Nanobody design against an NTF2-related export protein-like target

The target is an NTF2-related export protein-like sequence from the stalk-eyed fly Teleopsis dalmanni, possibly one domain of a larger protein.

Target sequence: MDPALKEQMSHQIADSFTKSYYGAMDKSREKVIDFYMDGFMIDWNEEYFRERETAQDFLLHKTPESEHEITSIMPVVKTTEKVKGITSMSVNAMGNVHYKGLGVKVFYQDFHLVKMGNDWKIYSTILRD

Starting nanobody: QVQLVESGGGLVQAEGSLRLSCLVSGDNIEYRRVGWYRQAPGKQREFVARIRATGIIEYADSVRGRFTISKDNSKKTLYLQMGSLQPEDTAVYYCRLRGPNVYWGQGTQVTVSS

Computed backbone of the complex, before any changes:
């Protein structure tokens, strides 16, 4: 694949993923766990989650309602010819998050994404807000 | 701007008690990892106690059973109730909050005399 085309496609994938993910975080929080593949890891301000039920409970009940404004997205595509049928990429997102009752915070989030069929799933993520 | 201000330190005799407070401004403590650390003269800063964002409470072995960490989310205040104090507990006590960065207070001196 042409390197320039690969870079263009990576930006399109990153834009679509982050729009969908933060849209769910803000509007459909119960669906956020479905972005995660089995065997995932979440690092949320040094709180670590590897189990779906615990992560879901945290996202629904231990994090405030939010409204995200993404100001920067940086994708890095990793083509892993050694991993049969799997393509991976990293996405760094930065911006502002407005938490209900708490005001606006700067956020930074790194995603390690793995392509599974026609979907991009989160293998791991690091959030700092 | 996030600020943490400790208070409640002082001089106390062995077996005495103190209650430390940490007032947080510019962020919340409800959804944050918050805790207490201490640094004795000539030693590295060490963990004392914390409340995780999940609500799980953890203590260093050296203080378990003698210290109690708690918080009041509405007052944005973290507390450390210190009981059965010993000279080895003498240190500057620091409040810590984990957000996008790690934030520290200026510290409050606790001195335990024999």
């Amino acid at each position: 694949m042409d390197p320039a085309l690969k870079e263009q496609m990576s930006h399109q994938i990153a834009d679509s993923f982050t729009k969908s993910y933060y849209g769910a975080m803000d509007k459909s929080r119960e669906k956020v766990i479905d972005f995660y593949m089995d065997g995932f890891m979440i690092d949320w301000n040094e709180e670590y989650f590897r189990e779906r039920e615990t992560a879901q409970d945290f996202l629904l009940h231990k994090t405030p309602e939010s409204e995200h404004e993404i100001t920067s997205i940086m994708p890095v595509v990793k083509t892993t010819e050694k991993v049969k049928g799997i393509t991976s990429m990293s996405v760094n997102a930065m911006g502002n998050v407005h938490y209900k009752g708490l005001g606006v915070k700067v956020f930074y989030q790194d995603f390690h994404l793995v392509k599974m069929g026609n979907d991009w799933k989160i293998y791991s993520t690091i959030l700092r807000d | 701007q996030v600020q943490l201000v400790e208070s409640g330190g002082g001089l106390v005799q062995a077996e005495g008690s103190l209650r430390l407070s940490c007032l947080v401004s510019g962020d919340n403590i409800e959804y944050r990892r918050v805790g207490w650390y201490r640094q004795a003269p000539g030693k590295q800063r060490e963990f004392v106690a914390r409340i995780r964002a999940t609500g799980i409470i953890e203590y260093a072995d050296s203080v378990r059973g003698r210290f109690t960490i708690s918080k009041d989310n509405s007052k944005k205040t973290l507390y450390l109730q210190m009981g059965s104090l010993q000279p080895e507990d003498t240190a500057v006590y620091y409040c810590r909050l984990r957000g996008p960065n790690v934030y520290w207070g200026q510290g409050t001196q606790v001195t335990v005399s024999s």

Numbering runs sequentially along each chain, without an antibody scheme. The starting site includes the target's acidic E46, E47 and C-terminal D129, its basic K105 and R128, and its nonpolar F49, F58, P64 and L102. All three of the nanobody's CDR loops reach it.

All structures and binding effects here are computed, and none has been checked by experiment. Each step edits the working design, the best so far, and is compared with it. Edited positions always belong to the binder.

Step 1. R98->K changes a CDR3 arginine that lies against the target's N45 and E46, forms a salt bridge with E46 and sits near the like-charged R128. The edit is computed to be strongly unfavorable and is dropped. No reliable binding pose emerges. Lysine keeps the charge, so arginine's reach or its flat, hydrogen-bonding guanidinium group probably matters.

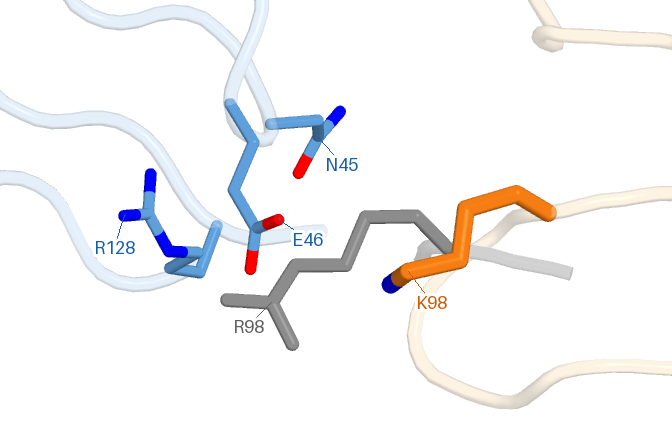
R98->K beside the target's N45, E46 and R128, with the old side chain gray, the new one orange and target residues blue. In every panel, a dashed line is a polar contact in that particular model; the discussion ignores those that don't recur across predictions.

Step 2. A53->L replaces a CDR2 alanine that touches the target's E47 and F58 and hydrogen-bonds to E47 through its backbone. The variant is predicted to bind more weakly, so alanine stays. The model cannot place it confidently; a branched side chain may be awkward so close to the target.

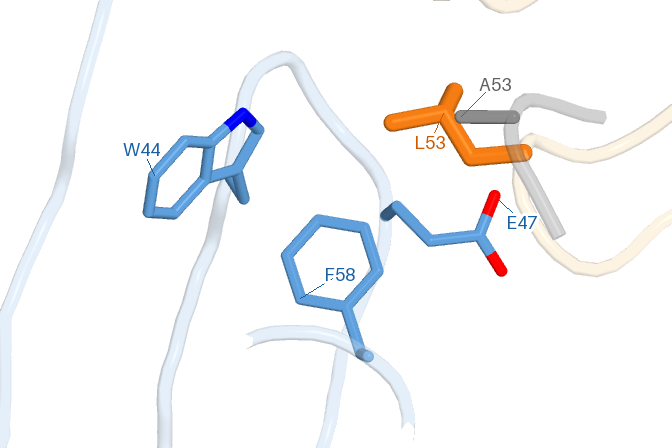
A53->L with the target's W44, E47 and F58.

Step 3. Y31->F removes the hydroxyl from a CDR1 ring resting on the target's P64 and L102. Predicted binding is much tighter, and F31 enters the working design. The ring keeps both contacts and adds the target's K62, plausibly because this largely nonpolar surface suits a ring with no hydroxyl to desolvate. Elsewhere, binder R98 gains packing on the target's R128, while binder G26 loses its hydrogen bond to K105, R33 its packing on E46 and A53 its contact with F58.

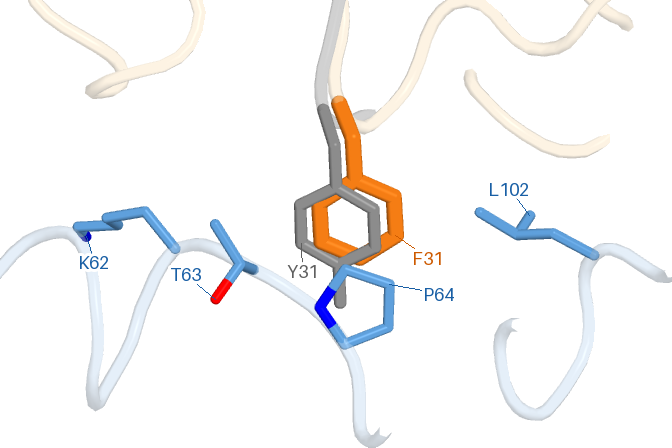
Y31->F among the target's K62, T63, P64 and L102.

Step 4. N28->L/F31->T/A53->S alters residues that touch, respectively, the target's L102, the K62, P64 and L102 patch, and E47. The combination is computed to be very unfavorable and is discarded. It has no dependable pose. Losing the ring at 31 is a plausible cause, but the three effects cannot be separated.

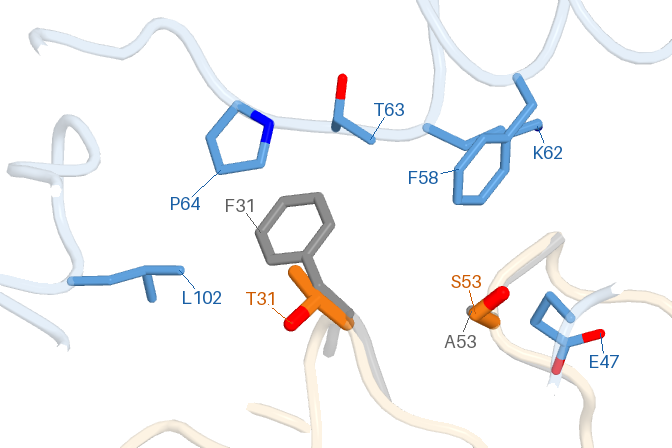
A53->S and F31->T, with the variant laid onto the earlier pose, near the target's E47, F58, K62, P64 and L102.

Step 5. R98->K is now made with F31 present, where the arginine contacts the target's N45, E46 and R128. This variant is predicted to bind more weakly, and arginine is retained. Lysine still pairs with E46 but loses the other two contacts. Binder R96 also loses its salt bridge to E46, while F31 trades the target's K62 for F58 and Y99. Both lysine results suggest that charge alone is not enough here.

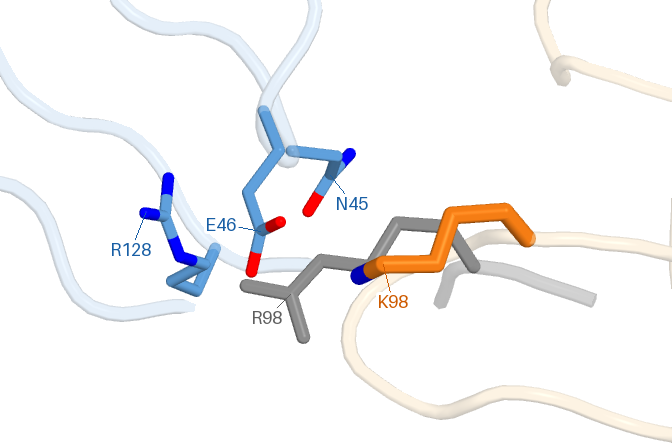
R98->K with the target's N45, E46 and R128.

Step 6. P100->F swaps a CDR3 proline that lies against the target's D129. The change is computed to be unfavorable and is not kept. The pose shifts, putting phenylalanine against the target's Y99, L102, G103 and K105. New hydrogen bonds form, but CDR1 pays for them: D27 loses its salt bridge to the target's K105, N28 leaves L102 and F31 leaves P64. The cost may lie in this rearrangement more than in the ring itself.

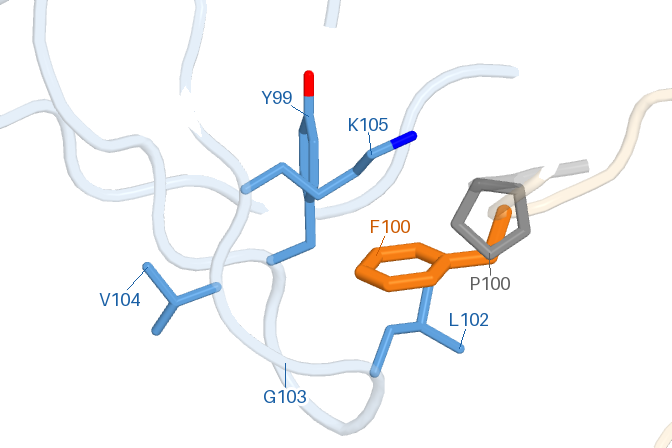
P100->F, with the old binder laid onto the new pose, beside the target's Y99, L102, G103 and K105.

Step 7. A53->M lengthens the alanine, which at this point contacts only the target's E47. Predicted binding is essentially unchanged, and the working design keeps alanine. Methionine preserves the backbone hydrogen bond and reaches the target's W44 and F58. Its flexible chain apparently fits, but the added contact brings no net benefit.

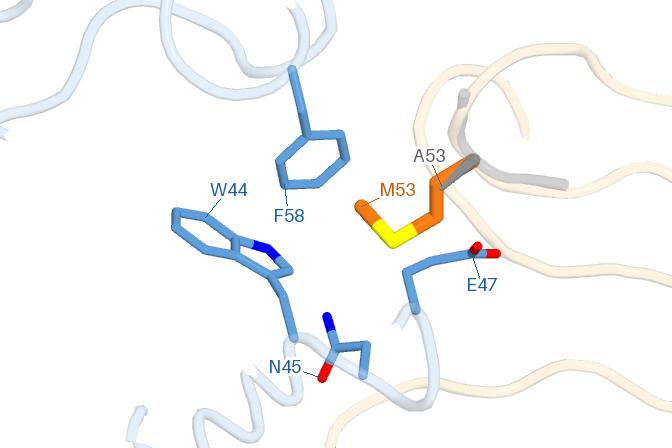
A53->M near the target's W44, N45, E47 and F58.

Step 8. R52->G removes a CDR2 side chain that rests on the target's E47 and forms a salt bridge with it. The result is predicted to bind more weakly and is set aside. Glycine hardly reaches E47, and binder R33 stops packing against that residue too. The glutamate seems to need a polar partner here, and glycine may also loosen the loop.

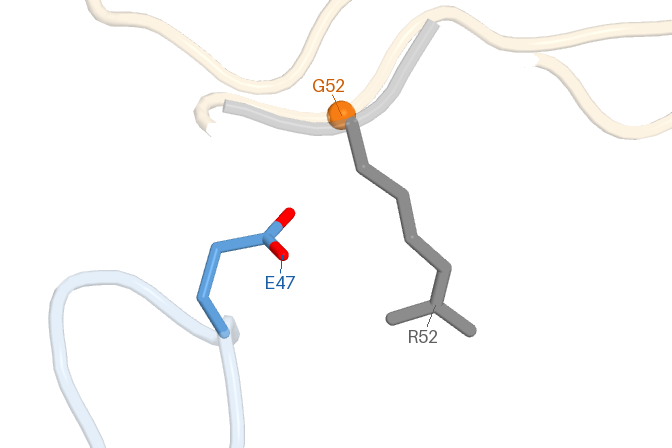
R52->G opposite the target's E47.

Step 9. P100->N puts a small polar residue in place of the proline touching the target's D129. The edit is computed to be favorable and is carried forward. Asparagine touches the same residue, while binder G26 regains its hydrogen bond to the target's K105 and A53 its contact with F58. Local contacts do not explain the gain, though a freer backbone may let the loops settle.

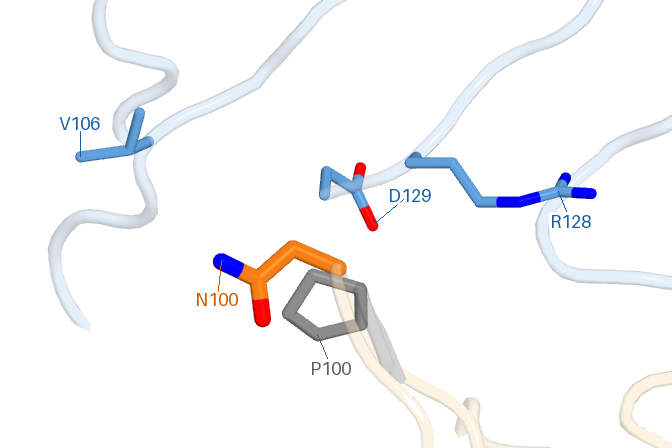
P100->N beside the target's V106, R128 and D129.

Step 10. A53->M is made on the N100 design, where alanine touches both E47 and F58 of the target. Here the variant is predicted to bind more weakly, so A53 remains. Methionine again reaches W44, and binder N100 picks up the target's R128. However, binder F31 loses L102, T54 loses F58 and R33 loses its salt bridge to E47. Extra bulk at 53 appears to add little and, in some settings, to displace other contacts.

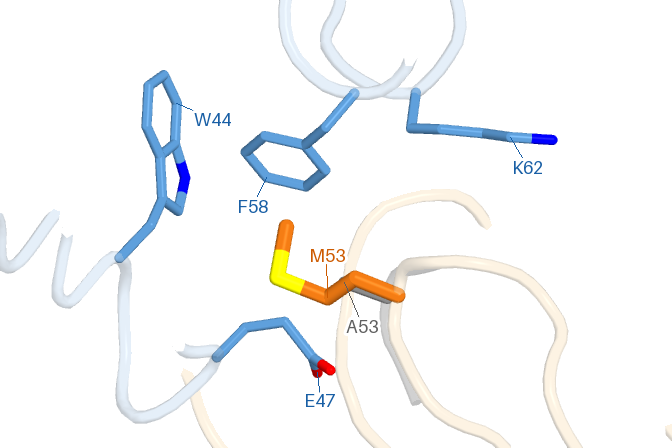
A53->M with the target's W44, E47, F58 and K62.

Step 11. R33->K changes a CDR1 arginine that forms salt bridges with the target's E46 and E47 and lies against E47. The computed effect is neutral, and the edit is not adopted. Lysine keeps the E46 salt bridge and the E47 packing and adds a hydrogen bond to the E46 backbone, which may offset the lost E47 salt bridge. Binder A53 slips off the target's F58.

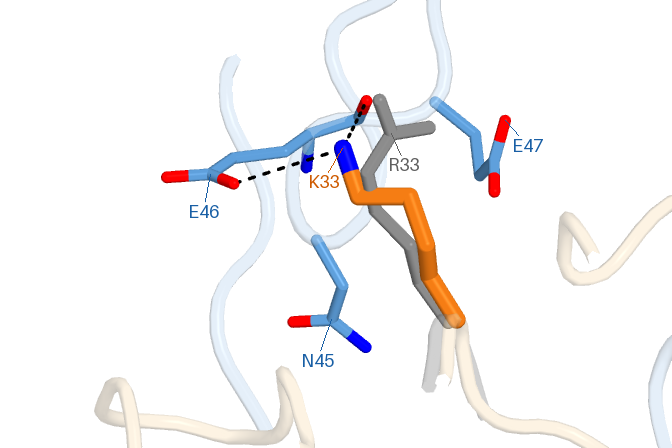
R33->K facing the target's N45, E46 and E47.

Step 12. G26->V adds a side chain to a CDR1 glycine whose backbone hydrogen-bonds to the target's K105. Binding is predicted to be far weaker, and glycine stays. No credible pose is found. Valine branches right next to the backbone and may disfavor the loop shape behind that bond.

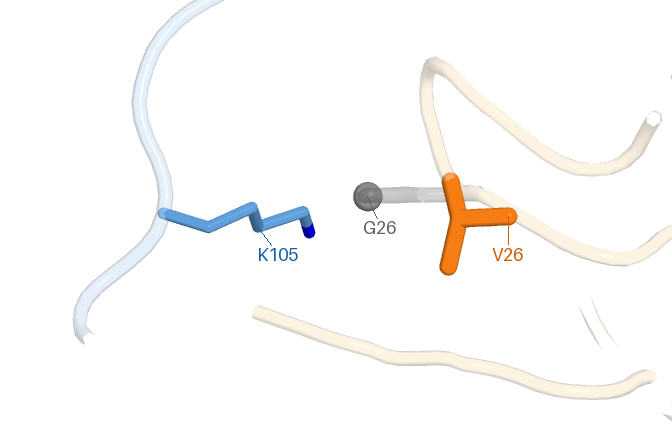
G26->V, with the variant laid onto the earlier pose, near the target's K105.

Step 13. R52->H exchanges the arginine paired with the target's E47 for a shorter, mostly uncharged ring. The variant is predicted to bind about as tightly, leaving the working design as it is. Histidine packs against E47 and hydrogen-bonds to it, though binder A53 loses the target's F58. Set beside the glycine result, this suggests that packing and a hydrogen bond suffice without a full positive charge.

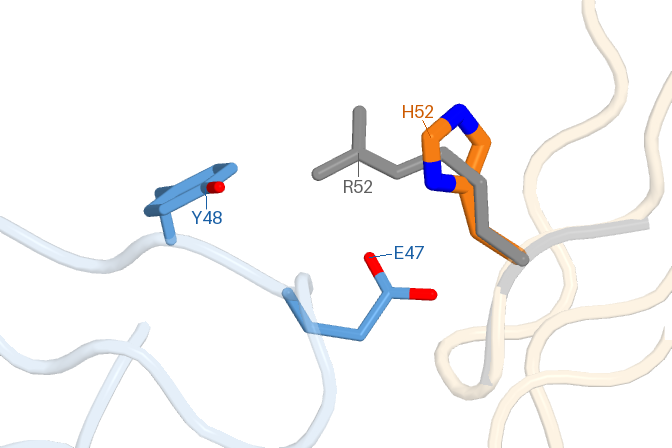
R52->H next to the target's E47 and Y48.

Step 14. G26->Q again replaces the glycine whose backbone bonds to the target's K105. There is no appreciable computed change, and G26 is kept. The backbone bond survives, and glutamine adds no contact. The position can evidently carry a side chain, so valine's problem was more likely its branching or nonpolar character.

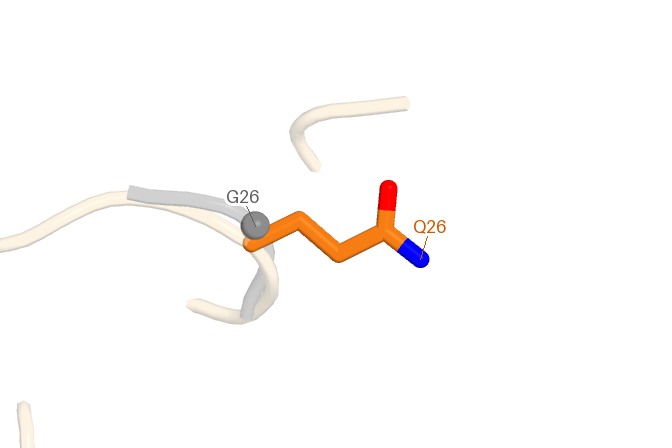
G26->Q, with no target residue close enough to be drawn.

Step 15. R33->K/R52->H/N100->F changes two arginines that form salt bridges with the target (R33 with E46 and E47, R52 with E47) and the asparagine touching D129. The variant is predicted to bind more tightly and becomes the working design. K33 and H52 give up the salt bridges but hydrogen-bond to the E46 backbone and to E47, respectively, while A53 loses the target's F58. F100 spreads across the target's V106, F107, Y108, R128 and D129, a different patch from that in step 6.

That broader packing is a plausible source of the gain, since the other two edits were each neutral alone. But phenylalanine was unfavorable when it replaced proline by itself, so the credit belongs to the combination.

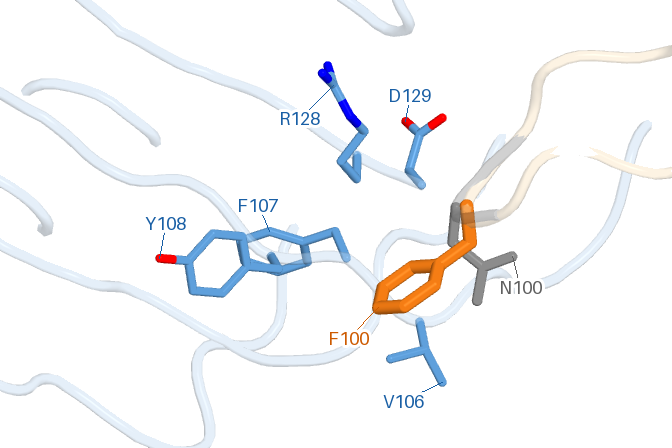
N100->F against the target's V106, F107, Y108, R128 and D129.

Step 16. R32->V/A53->T/T54->E replaces an arginine held to the target's D129 by a salt bridge and a hydrogen bond, the alanine on E47, and a threonine resting on F49 and F58. Together they are computed to be highly unfavorable and are rejected. The pose becomes uncertain. Losing the D129 pairing, crowding position 53 and placing an acid against aromatic rings could each contribute.

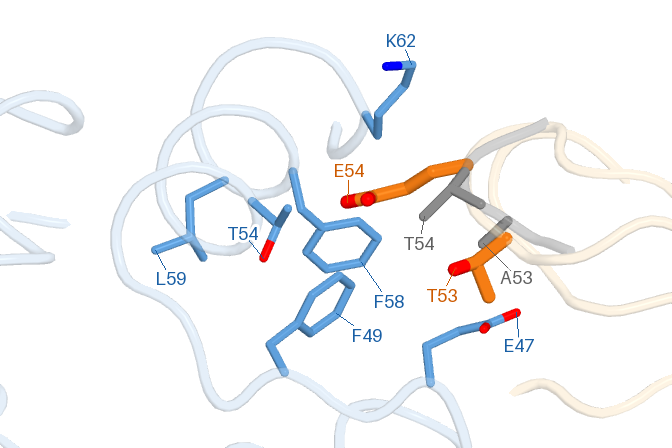
Binder T54->E and A53->T, with the variant laid onto the earlier pose, near the target's E47, F49, F58, L59 and K62.

Step 17. F100->L trims the ring that contacts the target's V106, F107, Y108, R128 and D129. Predicted binding holds about level, and F100 stays. Leucine keeps Y108, R128 and D129 but loses the other two, suggesting that neither those two contacts nor an aromatic ring is essential.

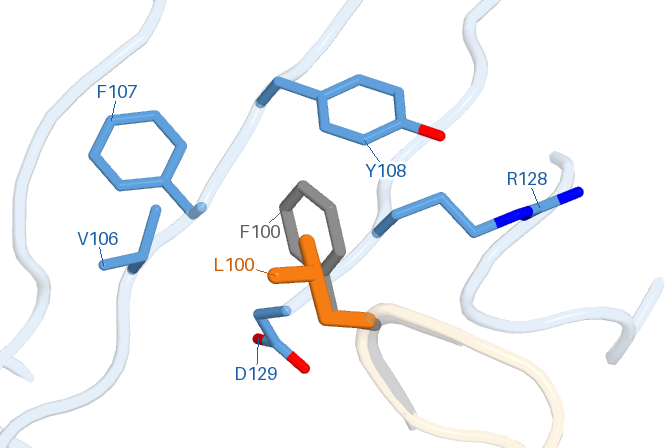
F100->L with the target's V106, F107, Y108, R128 and D129.

The best design overall comes from step 15 and differs from the start by Y31->F/R33->K/R52->H/P100->F. It has a confidently modeled interface and is predicted to bind much more tightly than the starting nanobody.

Final nanobody: QVQLVESGGGLVQAEGSLRLSCLVSGDNIEFRKVGWYRQAPGKQREFVARIHATGIIEYADSVRGRFTISKDNSKKTLYLQMGSLQPEDTAVYYCRLRGFNVYWGQGTQVTVSS

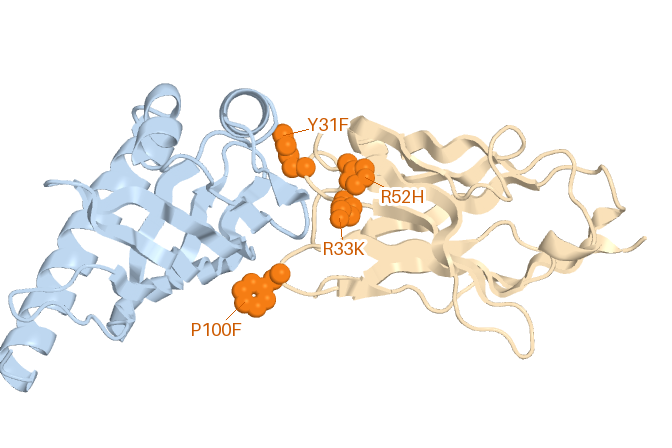
The whole final complex, with the target pale blue, the binder pale orange and side chains that differ from the start as orange spheres.

Against this target, the predictions favor basic and hydrogen-bonding residues around the acidic E46 and E47, with nonpolar packing on nearby patches. Binder position 98 prefers arginine, while 33 accepts arginine or lysine and 52 accepts arginine or histidine. Phenylalanine at 31, on the target's K62, T63, P64 and L102, gives the largest predicted gain. At 100, asparagine improves on proline, and phenylalanine or leucine suits the patch around the target's Y108, R128 and D129 when K33 and H52 are present.

The final model also pairs binder D27 with the target's K105, R32 with D129 and R96 with E46, and rests N28 on L102 and T54 on F49 and F58, although none of these was tested singly. The predictions favor keeping alanine at 53 and glycine or glutamine at 26. They argue against valine at 26, glycine at 52, lysine at 98, added bulk at 53 and changes that pull CDR1 off its contacts.